Side-chain edits in a minibinder for a putative quinol monooxygenase

The target is a putative quinol monooxygenase from Sphingomonadales.

Target sequence: MAALGKIMEEEHPHYGLIGQIIAQPGQRAALAAILTESRARMPGNFVYLVGEDTANPDALWVVELWADRQAHAASLDLPQVAAAIDRGRPLIAGFGTRAEFTPVIDAPA

Starting binder sequence: SKEEALRIIVAQFFIDELREFFRKLRRDPSLRKTADELEAMILSNLRDFLAPYYDEDTVRENERFVRELFGGLRPEIEEYLAQ

This is the structural model for those sequences.
């Protein structure tokens, strides 16, 4: 009762991250395609968004919301995620800012 | 470890499956299933999720894990299904 009721009530993310990936010159579109390619289910993922930076033509933003930090860490070992990382790695020139945060869903008054 | 990561993934998969089923059932009572039917659906979906990437021993091990998780929640699941 309590356990399943709690599972059903906790339908919101508790972990978020945002990061910037800098693509090799001319490779941003290819890198973005690899990052968004999988429509496969990622257990515990609420949001996975890839955005093209409007000022830097080599930069991508990735925004992710997850059930918790552990679910995000575990996802990196999903074969389709690992394969995408491996395929994308040669197209990456560097990384920009990275931040982690706790989503605020029911902030107190 | 990779085994620990997969266990976390499978536990979260199971949670996501339960949430989605009951969310859908609330909006469409015709989707109602017995607990056995629901367990079978979740196990079938798990196999479809794992089989492209993991060997049969790993798939079967994680099916056993999900049966244990479902079994631990079965009385509560049956109460939700009766509503």

All structures here are computed, and every verdict on binding comes from a prediction for the interface rather than a measurement.

1. Q: What happens when Gln12, in the binder's first helix, is changed to Asn? A: The modelled interaction gets stronger. Gln12 rests against Pro43 and Gly44 in a target loop, and Asn12 touches the same residues. The edit keeps the amide and shortens the side chain by one carbon. A shorter group may fit more comfortably this close to the loop, although the contacts themselves do not explain the gain. This candidate becomes the parent sequence, the design on which further edits are made.

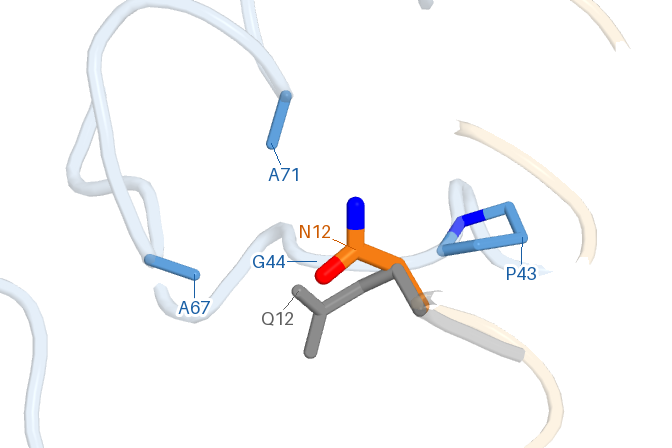
Gln12 to Asn beside target Pro43, Gly44, Ala67 and Ala71, with the old side chain gray, the new one orange and the target's residues blue. Each close-up shows one of several predicted models, with close polar atoms joined by dashes; the text goes by what most predictions agree on, which may be fewer bonds.

2. Q: How does a candidate fare with Ile15 to Phe and Arg19 to Glu, both in the first helix? A: It scores below the parent sequence. Phe15 makes fuller contact with target Ile7, which Ile15 only grazes. Arg19, however, donates a hydrogen bond to the backbone of that Ile7 and lies against target Met8 and Glu11, whereas Glu19 keeps only the Glu11 contact. Both Glu19 and binder Asp16 now place negative charge near that acidic residue, and binder Glu76 loses a hydrogen bond to the backbone of target Ala2. Repulsion is a plausible cause, but the two edits are not tested separately. Neither is kept.

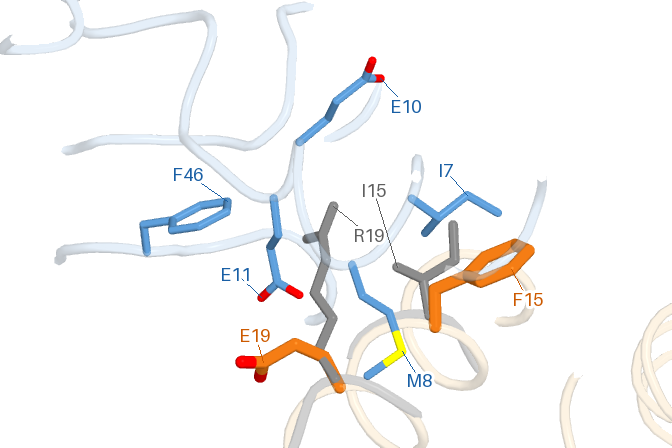
Arg19 to Glu and Ile15 to Phe, with target Ile7, Met8, Glu10, Glu11 and Phe46.

3. Q: What does Ile9 to Thr do in the first helix? A: Predicted binding is essentially unchanged. Ile9 reaches a nonpolar patch formed by target Pro43, Ala74 and Leu78, while the smaller Thr9 touches only Pro43. Binder Glu76 again loses its bond to target Ala2. Thr branches at the beta carbon as Ile does, and may preserve enough of the shape to be tolerated. The parent sequence retains Ile9.

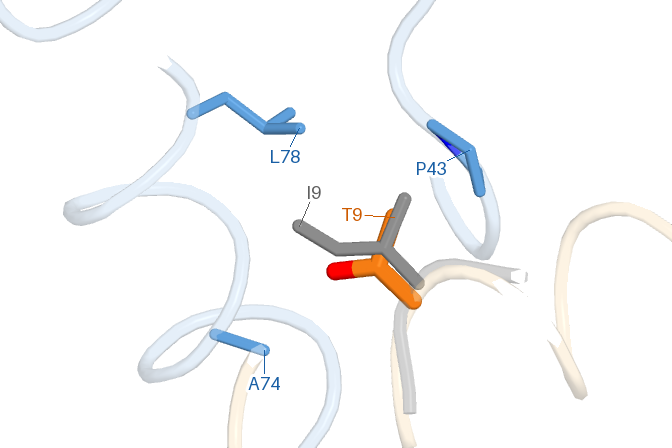
Ile9 to Thr, with target Pro43, Ala74 and Leu78.

4. Q: What is the effect of Ala5 to Leu, near the start of the binder? A: This edit is expected to hurt. Both side chains meet Ala74 and Asp77 on a target helix, so the extra bulk finds no new partner. Farther away, binder Leu73 picks up target Met1, while binder Glu76 loses that contact and its hydrogen bonds to the backbone of target Ala2 and Ala3. Leu may be too large for so close an approach between helices, nudging the binder out of position. Ala5 stays.

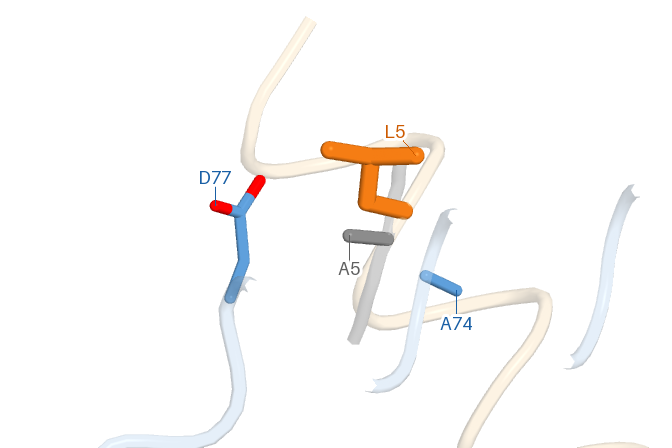
Ala5 to Leu, with target Ala74 and Asp77.

5. Q: How does the design respond to Asp16 to Ile, in the first helix? A: Predicted binding is sharply reduced. In the parent sequence, Asp16 accepts a hydrogen bond from the backbone of target Gly44. With Ile16 the binder cannot be placed on the target with confidence, so there are no reliable new contacts to read. A hydrocarbon side chain cannot make that bond, which suggests that Asp16 helps anchor the binder to the loop. The edit is dropped.

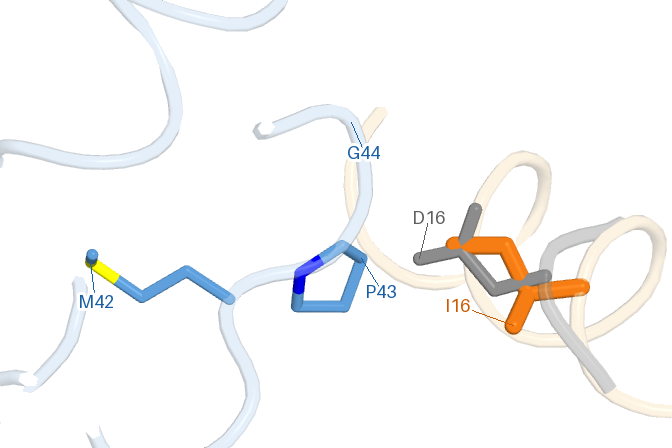
Asp16 to Ile, with target Met42, Pro43 and Gly44.

6. Q: What follows from Tyr53 to Val, in the loop after the binder's second helix? A: The candidate scores about level with the parent sequence. Tyr53 covers target Pro79 and Gln80, and Val53 keeps only Pro79. Binder Glu76 also lets go of target Met1 and the Ala2 backbone. A small nonpolar group against the proline appears to be enough here, with the ring's reach to Gln80 adding little. The parent sequence is left as it is.

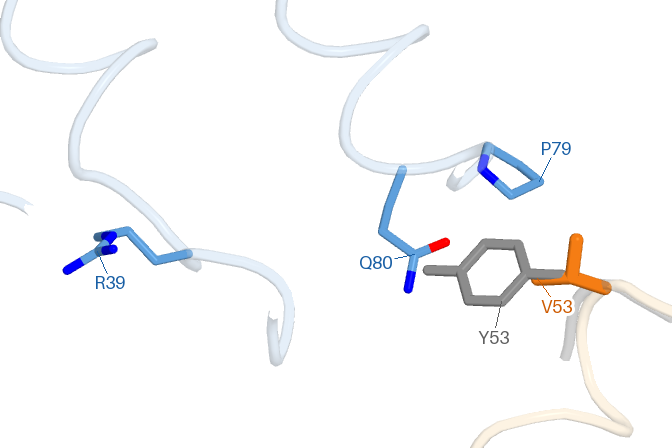
Tyr53 to Val, with target Arg39, Pro79 and Gln80.

7. Q: What comes of pairing Asp16 to Asn with Tyr80 to Trp, in the third helix? A: The modelled interaction gets much weaker. Asn16 loses the hydrogen bond to target Gly44 and only brushes target Arg41. Trp80 keeps the tyrosine's contacts with target Leu4 and Met8 and adds Gly5, but binder Phe22 comes away from Met8 and binder Ile77 from Leu4. Asn resembles Asp in shape, yet is uncharged and a weaker hydrogen-bond acceptor. That could account for the drop, though the bulky Trp may also displace its neighbours. Both edits are discarded.

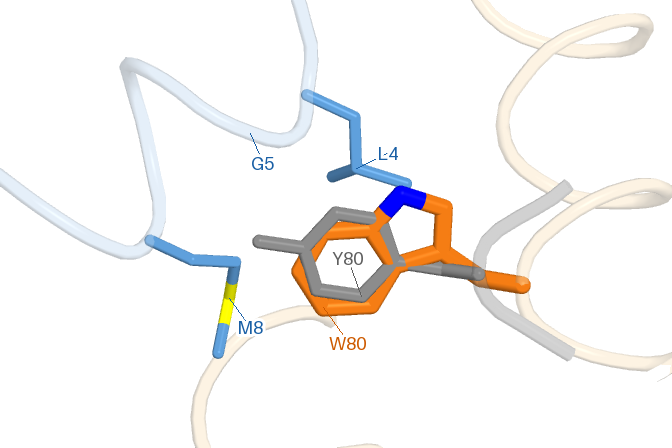
Tyr80 to Trp, with target Leu4, Gly5 and Met8.

8. Q: Where does Asp16 to Met leave the design? A: It is far inferior by the score. Met16 lies against target Arg41 and Pro43, and binder Leu73 gains contact with target Leu4, but the hydrogen bond to target Gly44 is gone. Since even a flexible side chain that finds partners fares poorly, the likely requirement is a carboxylate aimed at the loop backbone. Asp16 remains.

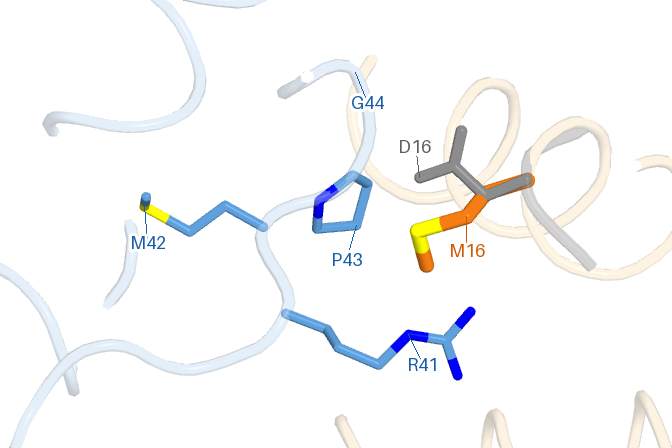
Asp16 to Met, with target Arg41, Met42, Pro43 and Gly44.

9. Q: What is the result of Ala5 to Glu together with Ile9 to Met? A: The pair is expected to hurt badly. In the parent sequence, Ala5 faces target Ala74 and Asp77, and Ile9 sits one helical turn along, among target Pro43, Ala74 and Leu78. The candidate has no dependable docked arrangement. Glu5 would bring bulk and negative charge close to Asp77, and Met9 would replace a compact branched group with a longer chain. Either could be responsible, and neither is carried forward.

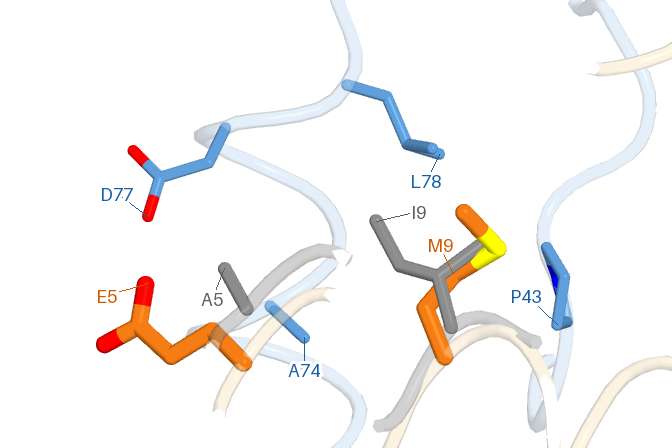
Ile9 to Met and Ala5 to Glu, with target Pro43, Ala74, Asp77 and Leu78.

10. Q: What happens with Phe49 to Tyr, in the second helix? A: Predicted binding stays about the same. Tyr49 preserves the ring's contacts with target Pro43 and Leu78, touches target Arg41, and forms a hydrogen bond to that residue's backbone. Meanwhile binder Glu76 loses its hold on target Met1 and Ala2. The new bond may only repay the cost of taking a hydroxyl out of water. Phe49 is retained.

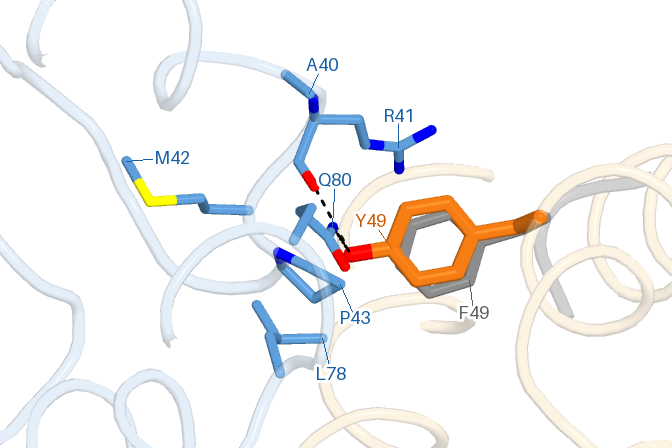
Phe49 to Tyr, with target Ala40, Arg41, Met42, Pro43, Leu78 and Gln80.

11. Q: How does Ile15 to Val compare with the parent sequence? A: The two score much alike. Val15 settles against target Ile7, which Ile15 touches only lightly. Both are branched and nonpolar, and this contact seems insensitive to the loss of one carbon. The edit is not adopted.

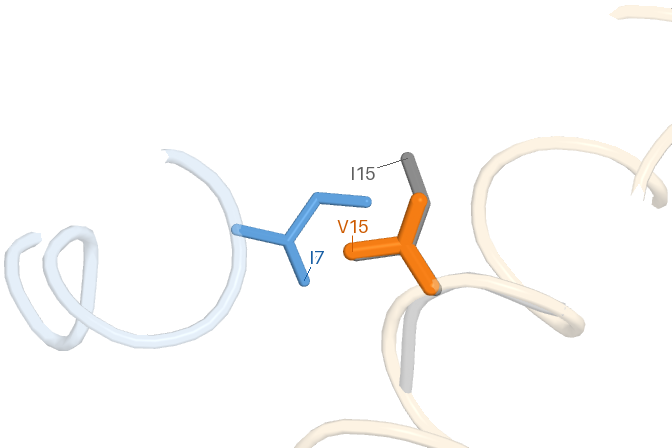
Ile15 to Val, with target Ile7.

12. Q: What do Ala5 to Ser and Tyr80 to Glu do in combination? A: Predicted binding is improved. Ser5 stays against target Ala74 and Asp77 and adds a hydrogen bond to Asp77. Glu80 keeps the contact with target Met8 but gives up target Leu4. Binder Glu76 loses its contact with target Met1 and its bonds to the backbone of Ala2 and Leu4, and binder Asp16 now lies near the like charge of target Glu11. A small hydrogen-bond donor beside an aspartate is an appealing explanation, but neither edit is tried alone, so the gain belongs to the pair. Both enter the parent sequence.

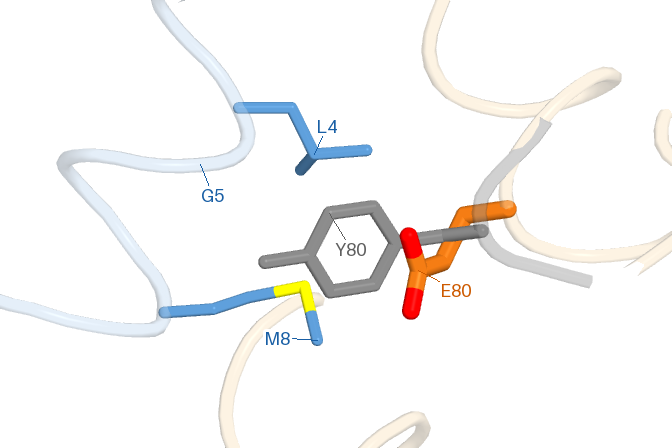
Tyr80 to Glu, with target Leu4, Gly5 and Met8.

13. Q: What does Ile9 to Thr do now that Ser5 and Glu80 are in place? A: It makes no clear difference to the modelled interaction. Thr9 holds target Pro43 and Leu78 but not Ala74. Binder Glu76 regains its bond to the backbone of target Leu4, and binder Asp16 is no longer close to target Glu11. A smaller branched residue again seems adequate for this patch, and the parent sequence keeps Ile9.

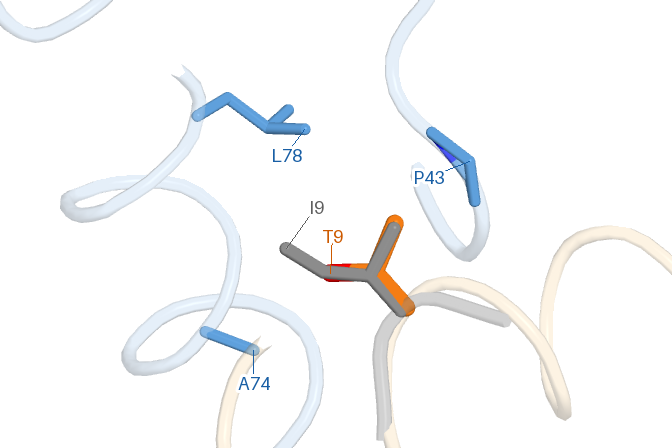
Ile9 to Thr, with target Pro43, Ala74 and Leu78.

14. Q: How does the binder fare with Ile9 to Arg plus Leu73 to Phe, in the third helix? A: It scores far below the parent sequence. Before the edits, Ile9 occupies the patch of target Pro43, Ala74 and Leu78, and Leu73 skims target Ala3, Leu4 and Ile7. Afterwards the prediction yields no trustworthy placement. A long, charged Arg is probably a poor match for that nonpolar patch, but crowding by Phe73 cannot be excluded. Both edits are set aside.

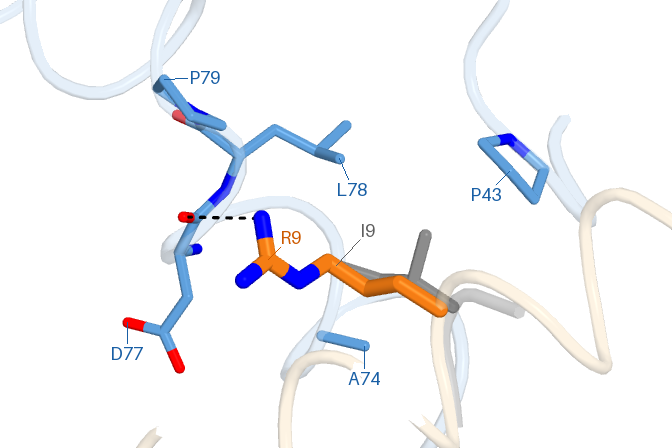
Ile9 to Arg, with target Pro43, Ala74, Asp77, Leu78 and Pro79.

15. Q: What if Ile9 to Thr is combined with Glu61 to Arg, in the third helix? A: Predicted binding is roughly unchanged. Of the isoleucine's partners, Thr9 keeps only target Pro43, and position 61 has no consistent target contact with either charge. Elsewhere, binder Arg19 meets target Ile7, binder Arg26 forms a hydrogen bond to the backbone of target Met8, and binder Asp16 moves clear of target Glu11. These shifts bring no net gain, so the parent sequence stands.

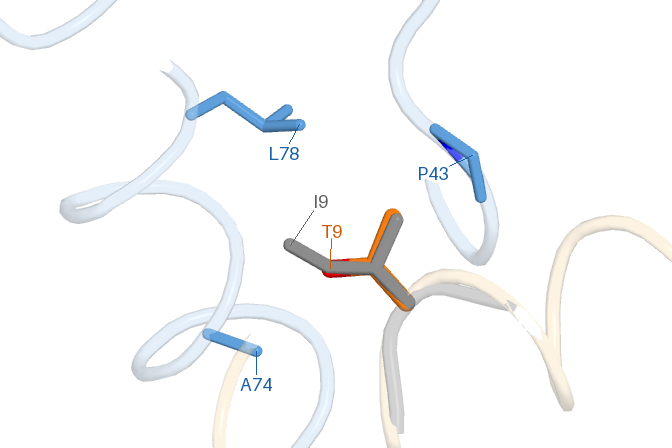
Ile9 to Thr, with target Pro43, Ala74 and Leu78.

16. Q: What is the effect of Glu20 to Lys, in the first helix? A: The candidate scores on a par with the parent sequence. Neither Glu20 nor Lys20 steadily touches the target. Nearby, binder Arg19 gains contacts with target Ile7 and Met8, including a hydrogen bond to the Ile7 backbone, and binder Asp16 moves away from target Glu11. Binder Phe13 loses its contact with target Arg41, and binder Glu17 its salt bridge to the same residue. These changes may offset one another, and Glu20 is kept.

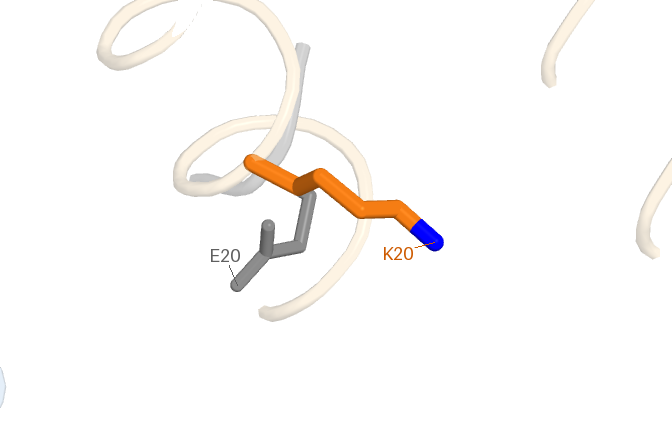
Glu20 to Lys, with no target residue near enough to be drawn.

The best design overall is candidate 12, which carries Ala5 to Ser, Gln12 to Asn and Tyr80 to Glu. It scores above the starting design, and its interface is predicted with confidence.

Final binder sequence: SKEESLRIIVANFFIDELREFFRKLRRDPSLRKTADELEAMILSNLRDFLAPYYDEDTVRENERFVRELFGGLRPEIEEELAQ

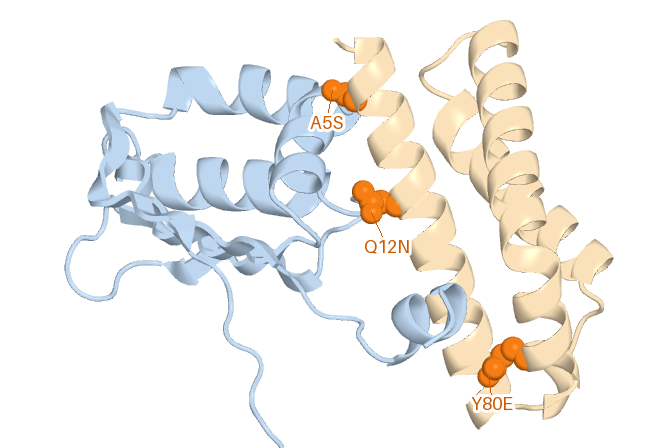
The whole final complex, with the target pale blue, the binder pale orange and the side chains that differ from the start as orange spheres.

What this target wants from a binder, as far as the predictions go, is chiefly a close fit of the first helix against its Arg41 to Gly44 loop and the nearby helix bearing Ala74 and Asp77. They favor Asp at binder position 16, bonded to the target's Gly44 backbone, since every candidate that replaces it does far worse. They prefer Asn to Gln at binder position 12. Position 5 suits a small residue, Ala or Ser, and position 9 a compact branched one, Ile or Thr. Arg19, which forms a salt bridge with target Glu11 in the final model, looks worth keeping.

Around this core, the predictions accept Phe or Tyr at binder position 49, Ile or Val at 15, Tyr or Val at 53, and either charge at 20 and 61. Position 80 does not appear to need an aromatic ring. Binder Ile8, Phe13, Glu17, Phe22, Tyr54 and Glu76 also contact the target but are never edited, so their needs are untested.

The predictions argue against replacing binder Asp16 or putting a bulky residue at position 5. Less firmly, because those edits come in pairs, they also disfavor long side chains at position 9 and added negative charge facing target Glu11 or Asp77.